The target is a bacterial surface antigen (D15) domain-containing protein from a Verrucomicrobiota bacterium, possibly just one domain of it.

Target sequence: MDERFFNGGSTTVRSFGERDLGPHDHRGHPLGGEFYTIFNVEYTFPLYGELQGAVFVDAGNLLPEADNPGLGDMRYGIGAGLRYKLPIGPIRLDYGVNPNPREHEDFGAFHFSFGFAF

Starting binder: PPVRVYYEDDPEAVRAARRRLNPPDPGLYITDLVVDDDGNEVLIQIFIDEDGNVIILIEDDDGIIVIIIN

Modelled complex:
């Protein structure tokens, strides 16, 4: 109907700041969209005790109109991170790199969070 | 292709399965999410542990299906 979605950030495409993936206006403000995809592949491995490392690739898009869905304007992130296990969820630390940044896109983004990402 | 269904729309069973899928357990995690404004939301999560056990979560508006292969 009229719900606008945003993409990019710590649980989506980690090379982007939160909600910073997708179309922007002439002043650089995110416009949002009506259709989006997220694809993540992550390999997590033990380091010490409750500490784990991770490497990941992220992909995703944000399209302005839901009646034209697809995989257009895909953006990518490649990165690595740390996880520390807690009973209520992990502490997460991620850095994602944008391999092909556009004019308004940063080279990468750092994310600190806790809890379940999916 | 469909695989053996293990869980259905039980919130506690879903929560328990989600806990098994969250990092930092060692393994490979794959997520695929598609969302449009018509309310169609499909989330697929796959975890493959060190021993080759596979957990698949498929979630939509109606509930979640947990599939375990080993």
């Amino acid at each position: 109907m009229d719900e606008r979605f945003f993409n990019g950030g710590s649980t989506t495409v980690r090379s982007f700041g939160e909600r910073d993936l997708g179309p922007h206006d002439h002043r650089g403000h995110p416009l949002g969209g009506e259709f989006y995809t997220i694809f993540n592949v992550e390999y997590t491995f033990p380091l010490y005790g409750e500490l784990q490392g991770a490497v990941f690739v992220d992909a995703g898009n944000l399209l302005p109109e839901a009646d034209n869905p697809g995989l257009g304007d895909m953006r990518y992130g490649i990165g690595a991170g740390l996880r520390y296990k807690l009973p209520i969820g992990p502490i997460r630390l991620d850095y994602g790199v944008n391999p092909n940044p556009r004019e308004h896109e940063d080279f990468g983004a750092f994310h600190f969070s806790f809890g379940f990402a999916f | 292709p469909p695989v053996r269904v293990y869980y259905e729309d039980d919130p506690e069973a879903v929560r328990a399965a989600r806990r098994r899928l969250n990092p930092p357990d060692p393994g490979l995690y794959i997520t695929d999410l598609v969302v449009d404004d018509d309310g169609n939301e499909v989330l697929i999560q796959i975890f493959i542990d060190e021993d080759g056990n596979v957990i698949i979560l498929i979630e939509d508006d109606d509930g979640i299906i947990v599939i375990i292969i080993n």

Every structure and binding outcome described here is a computational prediction, not a measurement.

## Step 1: D36E

Binder residue D36, on the second strand, only brushes target F5, E34, F35 and A66. D36E brings a predicted gain. The glutamate rests against target F35, and its extra methylene probably helps it reach the ring while keeping the same charge. This variant becomes the parent, the best design so far and the base for the next change.

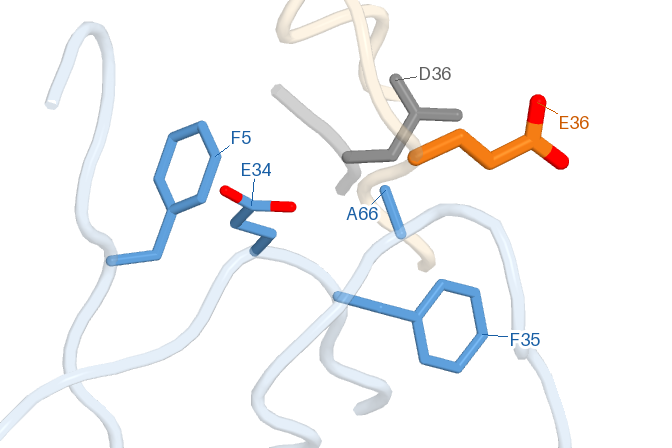
D36E beside target F5, E34, F35 and A66, with the old side chain gray, the new one orange and target residues blue. Dashes in these pictures mark polar contacts in a single prediction; the text follows the consensus of the predictions, so the two can differ.

## Step 2: N22Q

N22Q lengthens an asparagine in the binder's first helix that lies against target F116 and A117. Predicted affinity falls sharply, and the binder no longer has a reliable placement on the target. The amide group is retained, so side chain length or backbone preference may be the problem. The parent keeps N22.

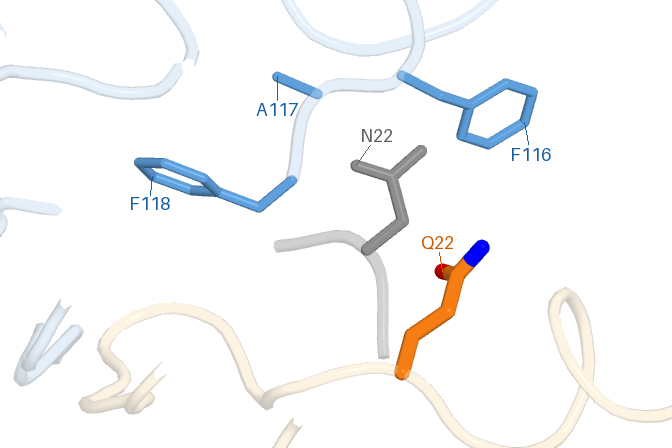
N22Q overlaid on the parent's pose, near target F116, A117 and F118.

## Step 3: R19H/D37K

In the binder, helix residue R19 has no consistent target contact, while loop residue D37 touches target A66. Together, R19H/D37K cause a large predicted loss.

The new contacts look attractive: H19 meets target F116, and K37 forms a salt bridge with target D2 and a backbone hydrogen bond with target E34. However, binder P24 loses target R83 and P90, and binder P26 loses target Q52. Loosening that proline-rich loop may outweigh the additions. Neither change can be blamed alone, and both are dropped.

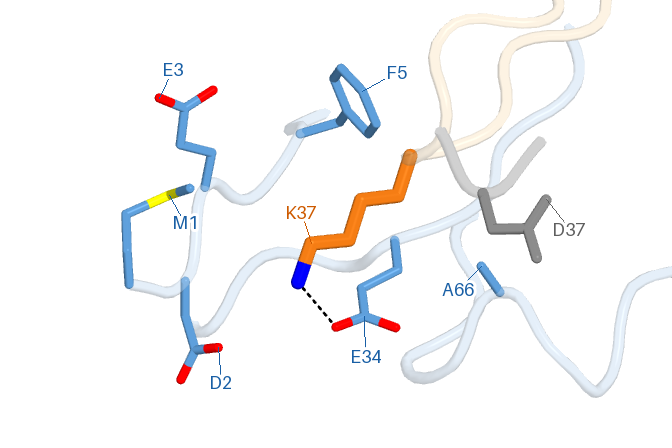
D37K among target M1, D2, E3, F5, E34 and A66.

## Step 4: N22M/I30N

This step changes binder N22, next to target F116 and A117, and binder I30, which lies against target V41. N22M/I30N is predicted to be severely damaging, leaving no dependable model of the complex. A polar asparagine is a poor partner for valine, but position 22 has already proved sensitive, so either change could be responsible. The parent stands.

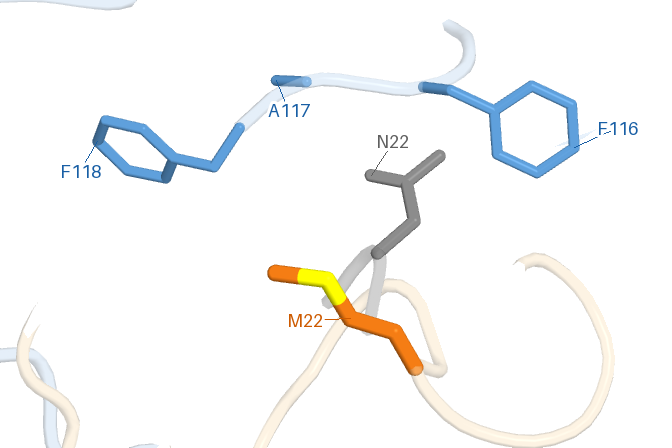
N22M superimposed on the parent's pose, with target F116, A117 and F118.

## Step 5: P24L/Y29T

Binder P24 nestles against target R83, K85 and P90, and its backbone hydrogen-bonds to target Q52. Binder Y29 pairs with target E42 through the backbone. With P24L/Y29T, predicted binding is reduced.

Both new residues preserve those contacts, but binder P26 slips away from target Q52. Losing the proline may make the loop less rigid, though the threonine could contribute too. Neither change is kept.

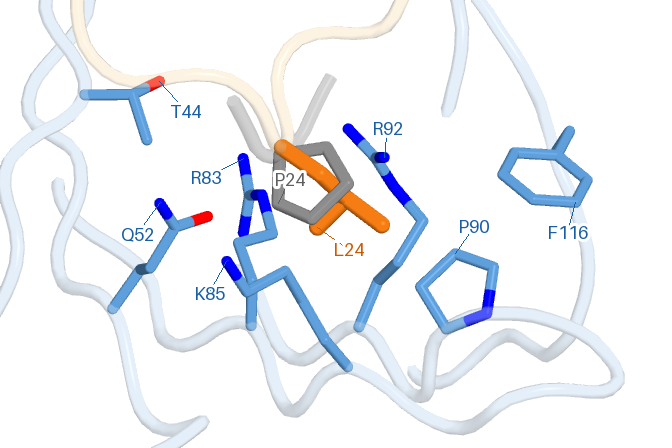
P24L with target residues including Q52, R83, K85 and P90.

## Step 6: P24R/G27A

P24R/G27A replaces the same binder proline, along with the glycine whose backbone pairs with target T44. The variant is expected to be a much weaker binder, and its position on the target becomes uncertain. Arginine would bring positive charge close to target R83 and K85, while alanine restricts a flexible backbone. Either could hurt, and the pair is discarded.

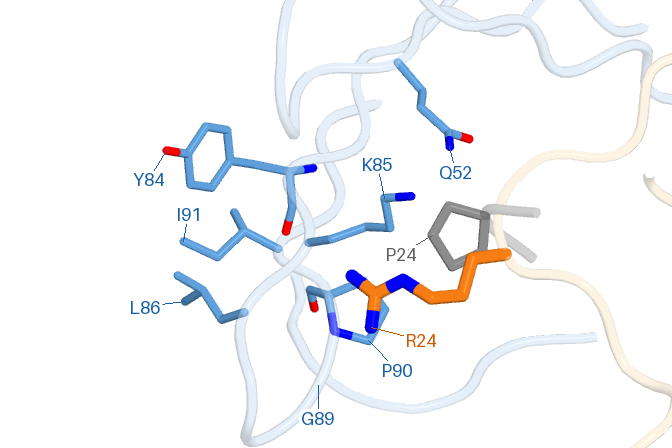
P24R placed on the parent's pose, near target Q52, K85, P90 and their neighbors.

## Step 7: L33F

Binder L33 lies against target Y36 and I38 and pairs with the backbone of the latter. L33F gives a predicted loss. Phenylalanine keeps all these contacts, and binder Y29 even gains one with target T44, so the contacts don't explain the result. The rigid ring may simply fit less comfortably. Leucine stays.

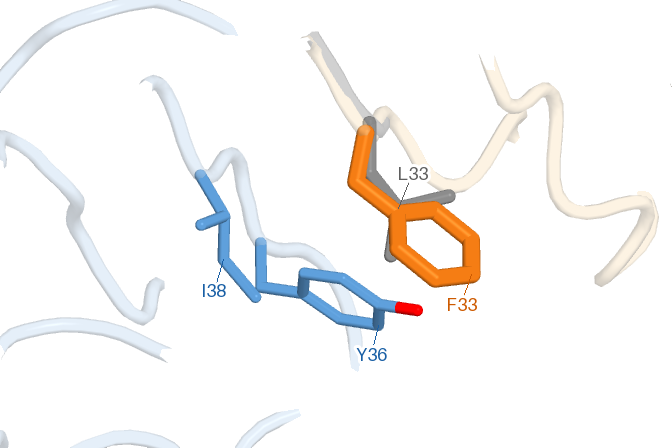
L33F next to target Y36 and I38.

## Step 8: N22W/G27Q

N22W/G27Q enlarges two binder residues: the asparagine beside target F116 and A117, and the glycine paired with target T44. Predicted binding is greatly reduced, with no trustworthy bound arrangement. Added bulk at either end of the connecting loop may prevent it from seating, although the two effects can't be separated. The parent is retained.

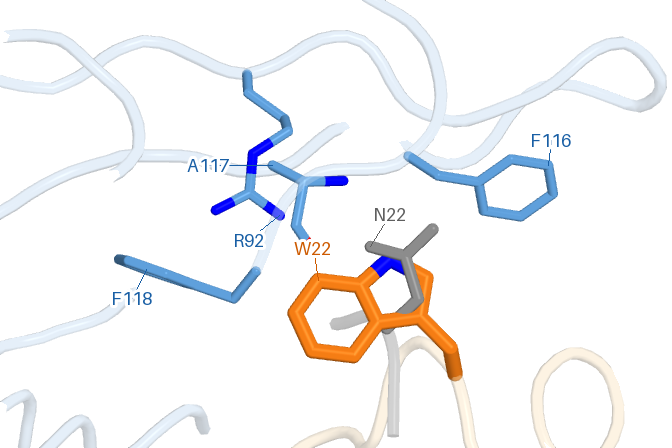
N22W laid over the parent's pose, beside target R92, F116, A117 and F118.

## Step 9: D25S/D32F

Binder D25 makes only glancing contact with target T44 and Q52, while binder D32 sits against target F39. D25S/D32F is predicted to be advantageous.

S25 remains at the fringe of the interface, and F32 now presents an aromatic ring to target F39. Replacing a charged group beside a hydrophobic ring is the likelier explanation, but the serine may also help. Both changes enter the new parent.

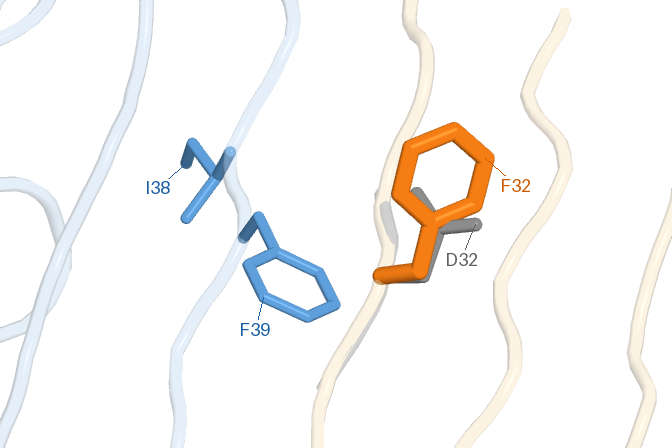
D32F alongside target I38 and F39.

## Step 10: P23E/E36D

Binder P23 just grazes target R92, and binder E36 rests on target F35. P23E/E36D changes the first and restores the starting aspartate at the second. Predicted affinity rises.

D36 returns to faint contacts, and E23 lies lightly against target K85 and R92. The clearer additions are elsewhere: binder N22 makes a backbone hydrogen bond to target R92, binder P24 also meets that arginine, and binder T31 settles against target N40. Since E36 was favored in step 1, P23E plausibly drives the gain by letting the loop reseat, though it is not tested alone. Both changes carry forward.

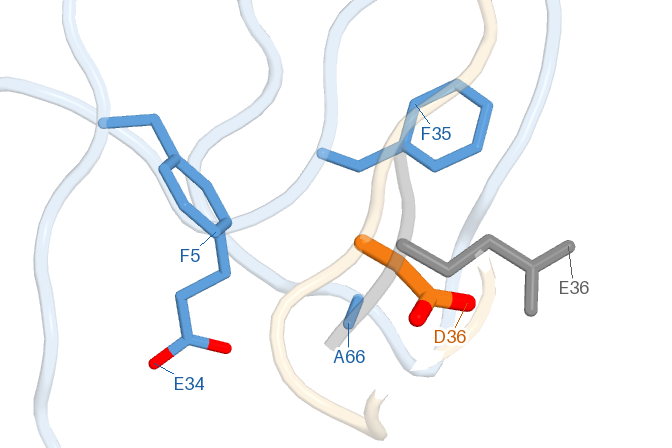
E36D with target F5, E34, F35 and A66.

## Step 11: G27A

G27A, this time by itself, adds a methyl group where the binder's backbone pairs with target T44. The result is a large predicted loss. Alanine keeps the pairing and adds a hydrogen bond to target T44, but binder P24 loses its bond to target Q52 and its contact with target R92. Glycine probably permits a backbone shape that holds the preceding loop in place, and it remains in the parent.

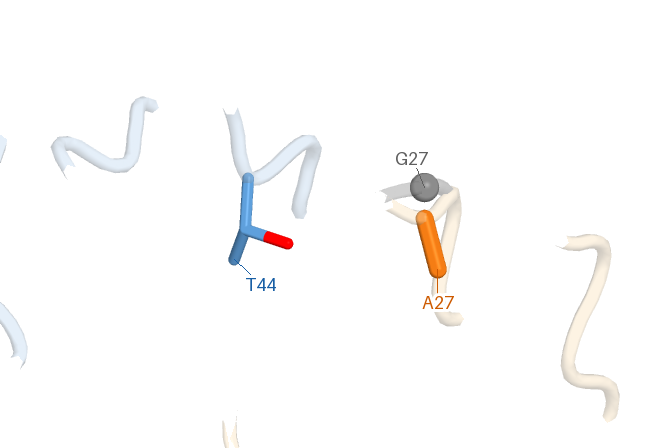
G27A opposite target T44.

## Step 12: L33S/V35W

Binder L33 contacts target Y36 and I38, and binder V35 contacts target F5 and Y36. L33S/V35W is expected to be a weaker binder than the parent.

Backbone pairing survives at both positions, but serine gives up leucine's side chain contacts. Tryptophan touches and hydrogen-bonds to target Y36, yet loses target F5. Poorer coverage of this hydrophobic patch is a reasonable explanation, and neither change is adopted.

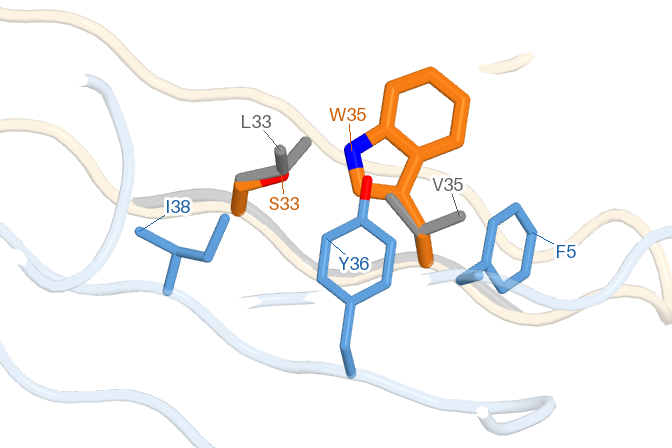
L33S/V35W near target F5, Y36 and I38.

## Step 13: E23G/E50R

Two peripheral binder glutamates change here: E23, close to target K85 and R92, and E50, which skims target P46. With E23G/E50R, predicted binding is essentially unchanged.

R50 makes fuller contact with target P46, G23 stays loosely beside target R92, and binder P24 loses its contact with that arginine. The effects may cancel, or both may be minor, so a negative charge at position 23 does not appear indispensable. The parent stays as it is.

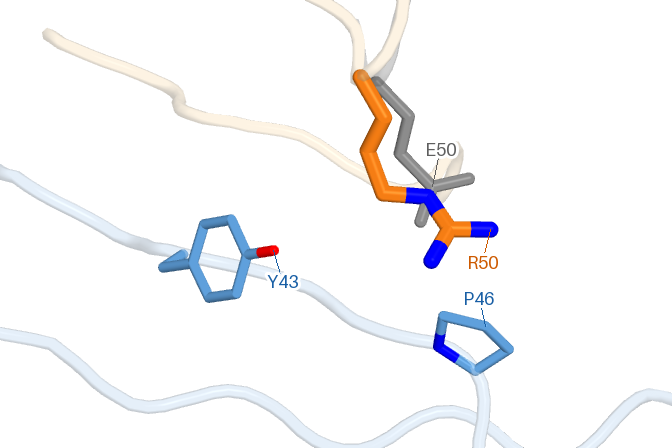
E50R beside target Y43 and P46.

## Step 14: R18L

R18, in the binder's first helix, has only a light touch on target F118. R18L is predicted to be damaging. Leucine makes no lasting target contact, but so small a difference hardly explains the loss. Arginine may offer useful reach or support the binder's own fold, and it is retained.

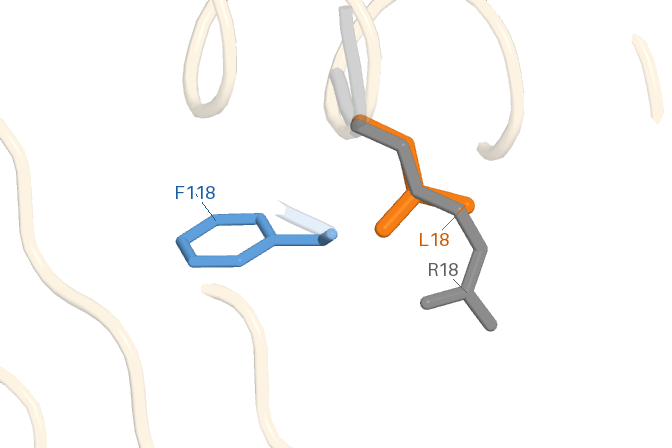
R18L near target F118.

## Step 15: F32L/L33M

Binder F32 lies against target F39, and binder L33 against target Y36 and I38. F32L/L33M is predicted to be tolerated, performing about as well as the parent.

L32 still contacts target F39, suggesting that hydrophobic character matters more here than an aromatic ring. M33 keeps the backbone pairing but loses leucine's side chain contacts, so those contacts alone can't account for the preferences at position 33. With no clear benefit, the pair is left behind.

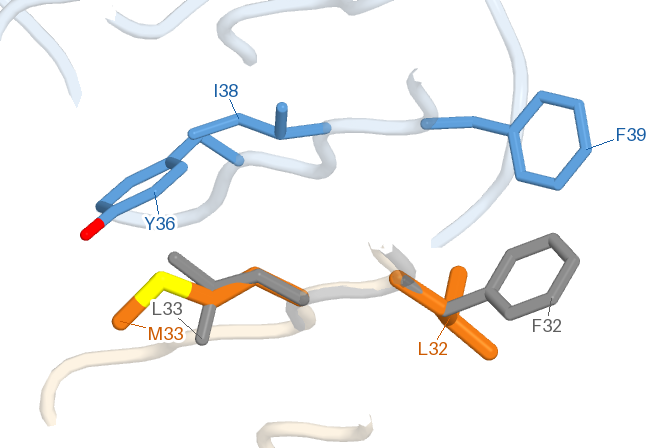
F32L/L33M with target Y36, I38 and F39.

## Step 16: G27F

G27F puts a large ring on the binder glycine that pairs with target T44. Predicted affinity falls steeply. The phenylalanine keeps the pairing and leans on the threonine, and contacts appear between binder N22 and target F116 and between binder Y29 and target E42.

Meanwhile, binder N22 loses its hydrogen bond to target R92, and binder P24 loses its bond to target Q52 and its contact with target R83. As with alanine, a side chain here seems to displace the loop. G27 stays.

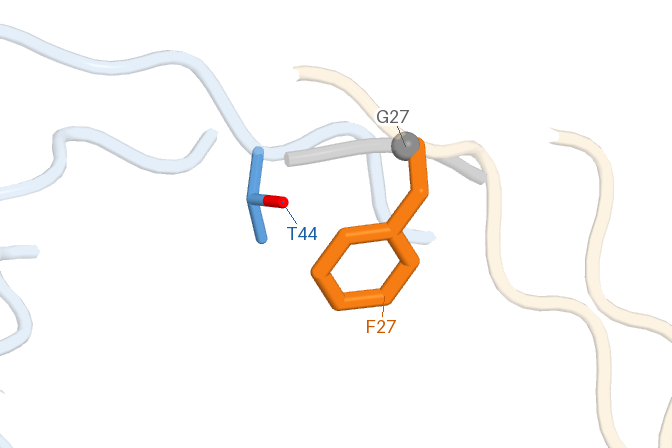
G27F against target T44.

## Step 17: P26E/D37F

Binder P26 touches target P46 and Q52. Binder D37 contacts target F5 and pairs with the backbone of target E34, which puts two negative charges close together. P26E/D37F produces a predicted loss.

F37 removes the charge conflict while keeping the contacts, and E26 shifts to target F45 and P46. Binder S25, G27 and Y29 gain interactions with target T44, but binder P24 loses its bond to target Q52 and its contacts with target R83 and R92. Loop rearrangement may mask any benefit at position 37. Neither change is kept.

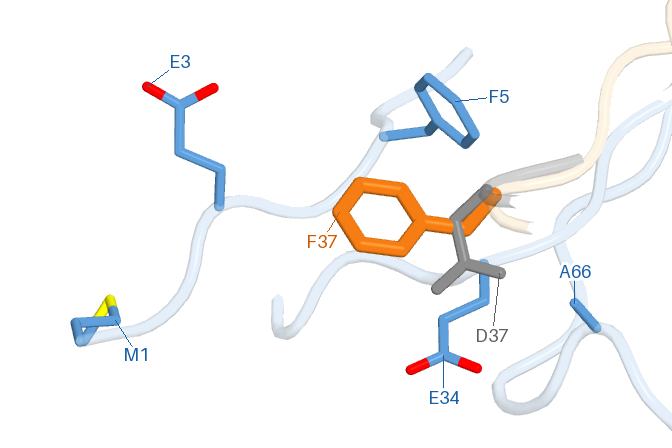
D37F among target M1, E3, F5, E34 and A66.

## What the predictions favor

The best design is the parent from step 10, which differs from the start by P23E/D25S/D32F. It has a confidently modelled interface and is expected to be a much stronger binder than the starting design.

Final binder: PPVRVYYEDDPEAVRAARRRLNEPSPGLYITFLVVDDDGNEVLIQIFIDEDGNVIILIEDDDGIIVIIIN

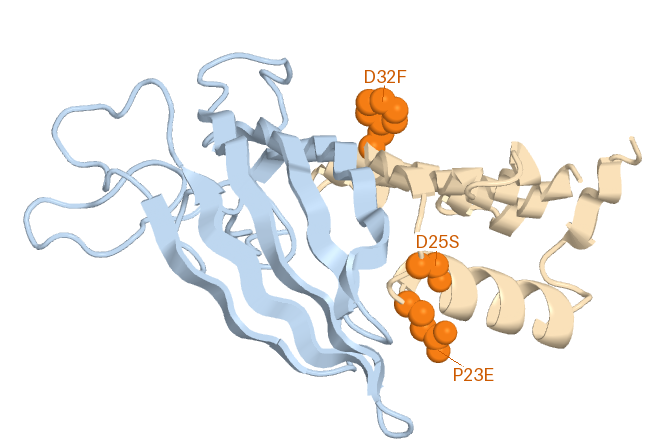
The final complex, with the target pale blue, the binder pale orange and side chains that differ from the start as orange spheres.

Against this target, the predictions favor a binder strand that extends the target's sheet. Binder G27, Y29, T31, L33, V35 and D37 pair through their backbones with target T44, E42, N40, I38, Y36 and E34, respectively.

Hydrophobic side chains line that strand. Binder L28 meets target Y43, I30 meets target V41, and V34 meets target F35 and T37. Binder position 32 appears to suit phenylalanine or leucine against target F39. Position 33 favors leucine over phenylalanine, with methionine tolerated alongside L32, and the compact V35 reaches both target F5 and Y36.

The most sensitive region is the binder's approach to the strand. The predictions favor asparagine at 22 and glycine at 27, where even small enlargements bring large predicted losses. Prolines at 24 and 26 also look worth keeping, though they were only replaced alongside other changes, and R18 is preferred to leucine. Above all, avoid changes that pull binder P24 away from target Q52, R83 and P90, because new contacts elsewhere repeatedly fail to compensate in the predictions.